Mutating a nanobody against an Acidobacteriaceae DUF4440 domain protein

Target sequence: MTFRGFLLIGCISVLGIPACHAQACPSTNTLPELIKALDDAVSGPGNKDRTCLRGLMAPDAKLIPVSKSPEGKWESQPLTVEDWVTRVAKRGDKEFYERQVKYSSQTFGQIAQIWSTFEIRPTPDGKAMARGINAIQAIREGPGDGSGWKVTQIIWKDESPGDPVRAKDLP

Starting nanobody: EVQLVESGGGLVQPGGSLRLSCAASGGTLRDYAMGWFRQAPGKEREFVAAINVAISFTAYADSVKGRFTISADNSKNTAYLQMNSLKPEDTAVYYCAKFQAKEFDDWGQGTLVTVSS

The site on this DUF4440 domain-containing protein combined a helix (Trp84, Arg87, Val88, Arg91), strands carrying Glu98, Ile120, Met129 and Trp156, and loops around Pro70 and Pro161. The nanobody's CDR3 supplied the central contacts, flanked by CDR1 and CDR2. Numbering is sequential along each chain, not an antibody scheme.

All structures and outcomes here were computed, with predicted complexes judged at their interface, and none was measured. Each mutant was compared with the parent, meaning the best design up to then. Mutations are always in the nanobody.

1. Gly27Ala with Lys102Thr made predicted binding much weaker. In CDR3, Lys102 had formed a salt bridge with target Glu98, hydrogen-bonded to Asn134 and lain against Phe118, Ile120 and Trp156. The shorter threonine reached only Ile120. In CDR1, Ala27 lost glycine's backbone hydrogen bond to target Pro70, so either mutation could have been costly.

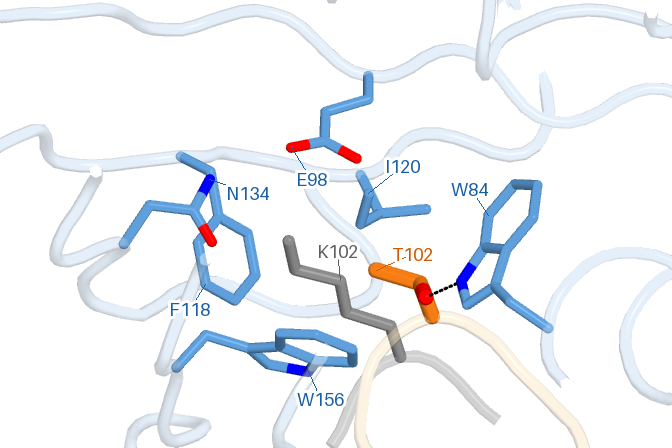
Lys102Thr near target Glu98, Ile120 and Trp156, with the old side chain gray, the new one orange and target residues blue. The close-ups each come from a single predicted structure, whose polar contacts are dashed; some don't hold up in repeat predictions, and the text doesn't count them.

2. Ala101Asp with Lys102Leu scored far below the parent. No reliable pose emerged, so the new contacts are unknown. Ala101's backbone had hydrogen-bonded to target Trp156 and Asp158, and an acid placed near Asp158 may have been repelled. Leucine also could not have paired with target Glu98.

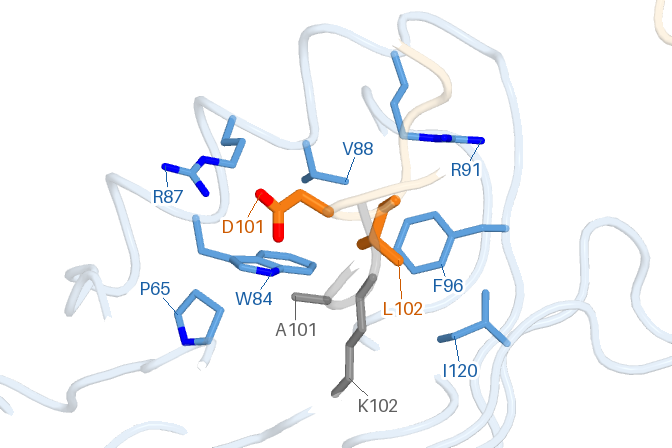
Ala101Asp and Lys102Leu with target Trp84, Arg87, Arg91 and Ile120.

3. Phe99Tyr with Glu103Gln left computed binding about level. Tyr99 stayed on target Met129 and Ala130 but exchanged Ile120 for Asp158. Gln103 still rested against target Arg87 while giving up the salt bridge to Arg91. That bridge was perhaps worth little, unless the tyrosine offset its loss.

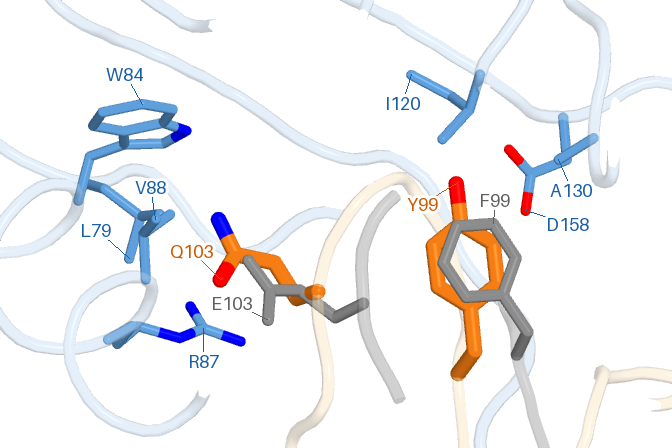
Phe99Tyr and Glu103Gln near target Arg87, Ile120, Ala130 and Asp158.

4. Ala54Leu with Glu103Phe was predicted to strengthen binding. Phe103 traded the Arg91 salt bridge for a largely nonpolar pocket of target Pro65, Leu79, Trp84, Arg87, Val88 and Trp156, while nanobody Asp105 picked up a salt bridge to Arg87. In CDR2, Leu54 added target Glu159 to alanine's contacts with Ser160 and Pro161. Filling the pocket was the likelier benefit, though it was not tested alone. This mutant became the parent.

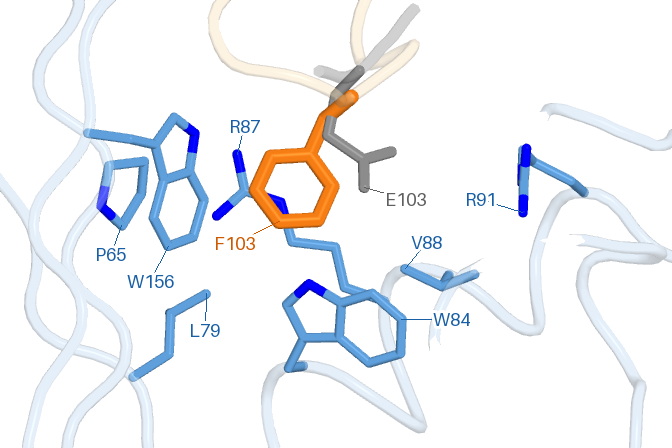
Glu103Phe among target Pro65, Leu79, Trp84, Arg87, Val88 and Trp156.

5. With Leu54Phe and Lys102Arg, computed binding went down. Phe54 touched the same target loop residues as leucine. Arg102 kept the links to target Glu98 and Asn134 but lost the packing against Phe118, hinting that its broad, flat tip fitted less well despite the matching charge.

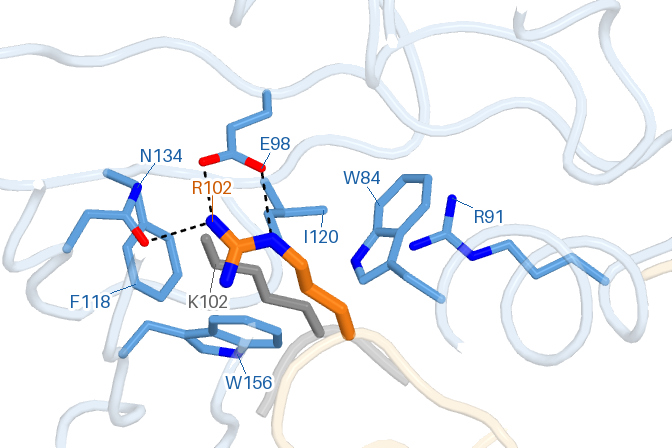
Lys102Arg beside target Glu98, Phe118, Asn134 and Trp156.

6. Phe57Tyr with Phe103Leu scored below the parent. In CDR2, Tyr57 gained hydrogen bonds to the target backbone at Lys127 and Ala128. Leu103, however, retained only Pro65 and Arg87 from the pocket. The emptied space probably outweighed the new bonds, suggesting that hydrophobicity alone was not enough at 103.

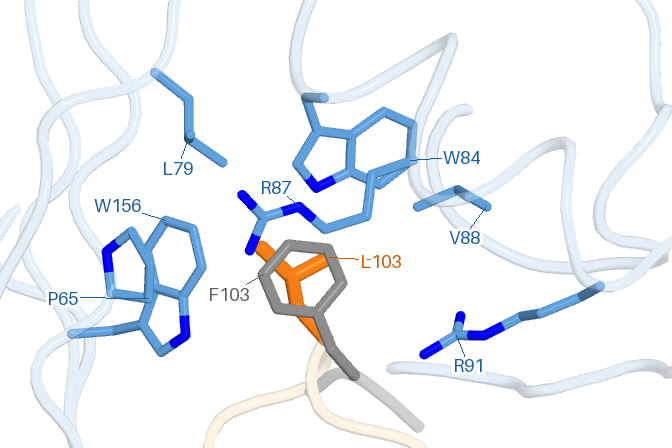
Phe103Leu with target Pro65, Leu79, Trp84, Arg87 and Trp156.

7. For Ala33Ser with Leu54Gly, predicted binding was stronger. Ser33, in CDR1, only grazed target Met129, as alanine had. Gly54 withdrew from the target loop except for a faint touch on Pro161, while neighboring Ile55 gained Ser160. These contacts did not explain the gain. Both mutations were carried into the new parent.

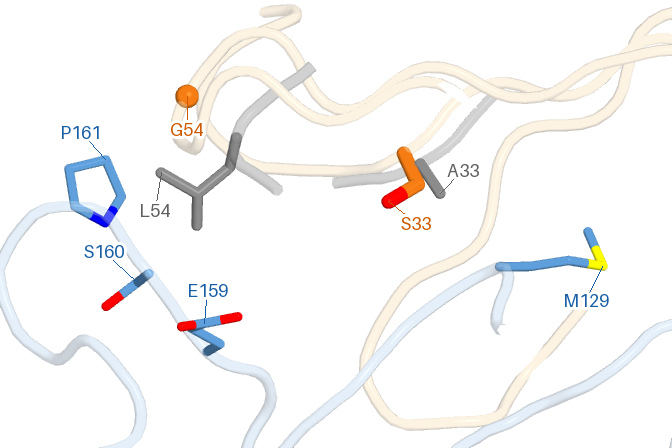
Ala33Ser and Leu54Gly near target Met129, Glu159, Ser160 and Pro161.

8. Phe99Tyr with Phe103Ile was expected to hurt binding. Tyr99 added target Ile120 and a hydrogen bond to Asp158, but Ile103 held on to Arg87 alone. As with leucine, a branched aliphatic side chain seemed a poor substitute for a ring spanning the pocket.

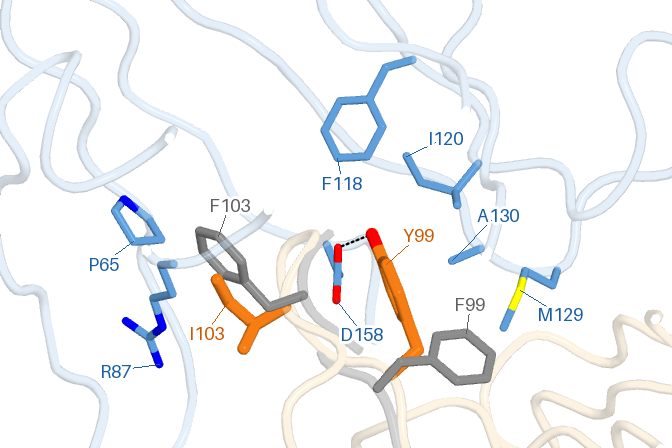
Phe99Tyr and Phe103Ile with target Pro65, Arg87, Ile120 and Asp158.

9. Ile55Asn with Lys102Ser scored about the same as the parent. Ser102 gave up all of lysine's side-chain contacts, including the Glu98 salt bridge, and made just a backbone hydrogen bond to target Arg91. Asn55 hydrogen-bonded to target Glu159, and nanobody Phe37 and Ala59 found new packing. Those gains may have compensated; in any case, lysine was not indispensable in this setting. The parent was kept.

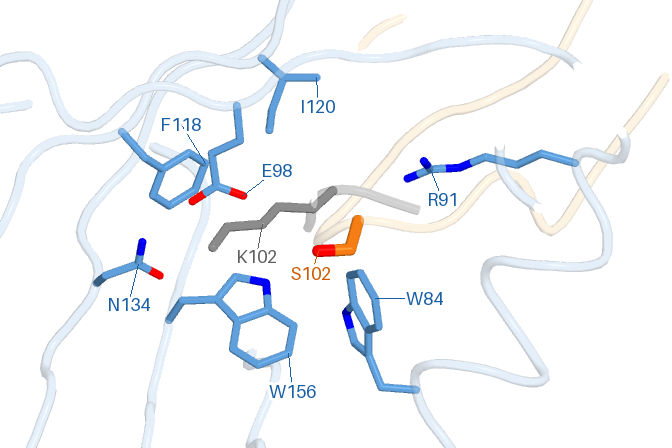
Lys102Ser near target Arg91, Glu98, Phe118 and Trp156.

10. Gly54Arg with Phe99Tyr was predicted to weaken binding. Arg54 hydrogen-bonded to the backbone of target Glu159 and lay along Ser160 and Pro161. Tyr99 again bonded to target Asp158 and gained Ile120, but left Met129. The contacts offered no clear cause, although polar groups must shed water to pair up, so extra hydrogen bonds need not pay.

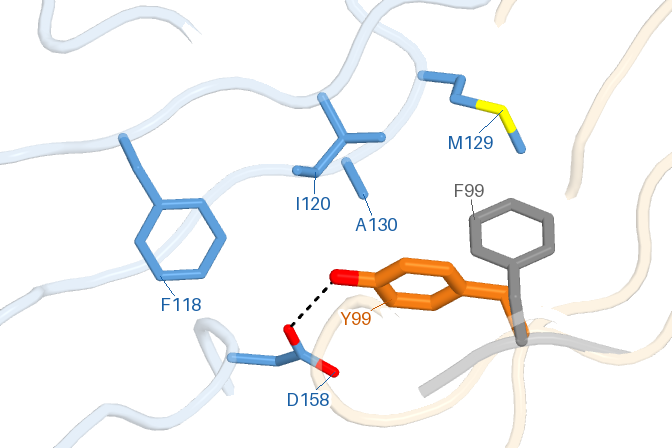
Phe99Tyr near target Ile120, Met129, Ala130 and Asp158.

11. Gly54Leu with Phe104Trp sent computed binding up. Leu54 restored packing along target Glu159, Ser160 and Pro161. In CDR3, Trp104 kept target Met129 but lost Phe96 and Ile120, while nanobody Phe99 took up Phe96 and the Lys102 backbone regained its bond to Arg91. The larger ring may have helped reseat CDR3, but its share could not be separated from leucine's. This mutant took over as the parent.

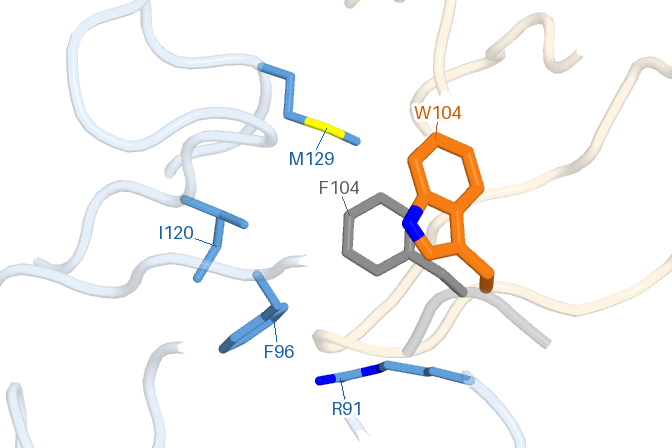
Phe104Trp with target Arg91, Phe96, Ile120 and Met129.

12. Asp31His with Ala101Arg was expected to hurt binding badly. His31 lost aspartate's salt bridge to target Lys68 and touched Pro161 instead, and nanobody Val2 and Gly27 came away from Pro70. Arg101 sat close to the target's like-charged Arg87 and lost the backbone bond to Trp156. A detached CDR1 and charge repulsion were both plausible causes.

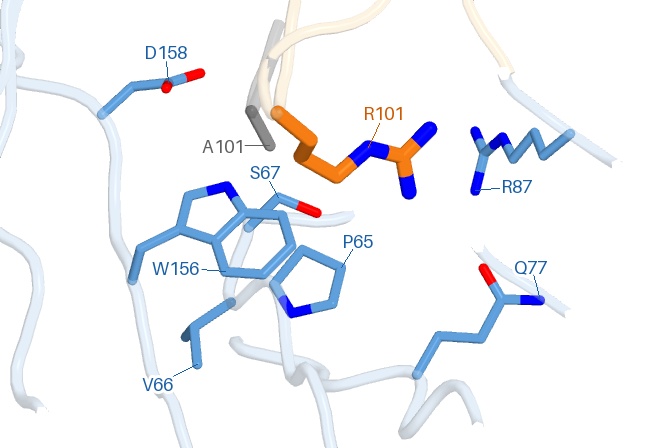
Ala101Arg near target Pro65, Ser67, Arg87, Trp156 and Asp158.

13. Under Gly27Tyr and Lys102Arg, predicted binding was far weaker. Tyr27 lost the backbone bond to target Pro70 and found no lasting replacement; glycine may allow a backbone shape that other residues resist. Arg102 still paired with target Glu98 but lost Phe96, Ile120 and the backbone bond to Arg91, again suggesting a poorer fit than lysine.

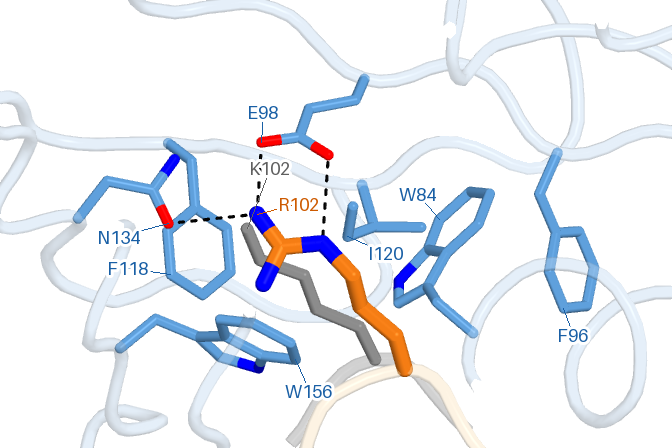
Lys102Arg with target Phe96, Glu98, Phe118, Ile120 and Trp156.

14. Asp31Gly with Phe103Tyr lowered computed binding sharply. Removing the aspartate again broke the salt bridge to target Lys68, and the Pro70 contacts went too. Tyr103 touched only target Arg87, leaving Pro65, Leu79 and Trp156, possibly because the nonpolar pocket could not accommodate its hydroxyl.

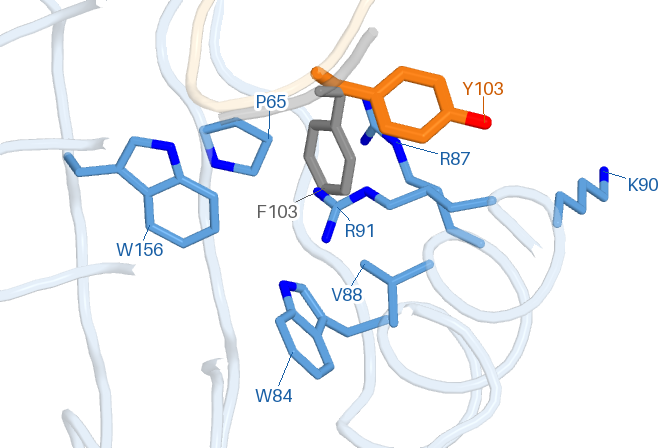
Phe103Tyr beside target Pro65, Trp84, Arg87 and Trp156.

15. Lys102Arg with Phe103Pro scored far below the parent. The model could not place this mutant with confidence, so any explanation is tentative. Proline removed the aromatic ring and would have constrained the CDR3 backbone right beside the altered residue 102.

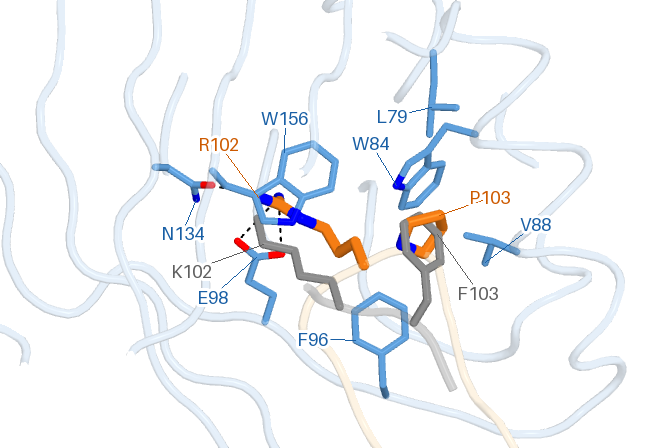
Lys102Arg and Phe103Pro with target Leu79, Trp84, Glu98 and Trp156.

The best design overall was mutant 11, carrying Ala33Ser, Ala54Leu, Glu103Phe and Phe104Trp. Its predicted binding was far stronger than the starting nanobody's. Its interface was modelled with confidence and included a hydrogen bond from Ser33 to the backbone of target Met129.

Final sequence: EVQLVESGGGLVQPGGSLRLSCAASGGTLRDYSMGWFRQAPGKEREFVAAINVLISFTAYADSVKGRFTISADNSKNTAYLQMNSLKPEDTAVYYCAKFQAKFWDDWGQGTLVTVSS

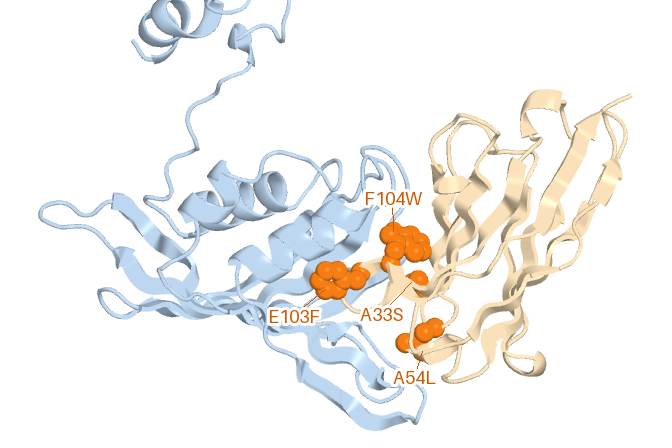
The final complex, with the target pale blue, the nanobody pale orange and side chains that differ from the start as orange spheres.

Because mutations came in pairs, preferences at single positions remain inferences. The predictions favor an interface carried by CDR3, with phenylalanine at 103 in the pocket by target Pro65, Leu79, Arg87 and Trp156. They favor a small, uncharged Ala101 whose backbone bonds to target Trp156 and Asp158, and Lys102 reaching across nonpolar residues to target Glu98, although serine was tolerated alongside Asn55. Phe99 and Trp104 provide aromatic cover for target Met129. In CDR1, the predictions favor Gly27 against target Pro70 and an acidic Asp31 opposite Lys68, with serine at 33. Position 54 appears more flexible, since both leucine and glycine featured in improved designs.

They argue against aliphatic residues, tyrosine or proline at 103, a charge at 101, arginine at 102, and any replacement that detaches CDR1. Extra hydrogen bonds from tyrosine at 57 or 99 came with no predicted gain, so they seem a poor reason to give up close packing.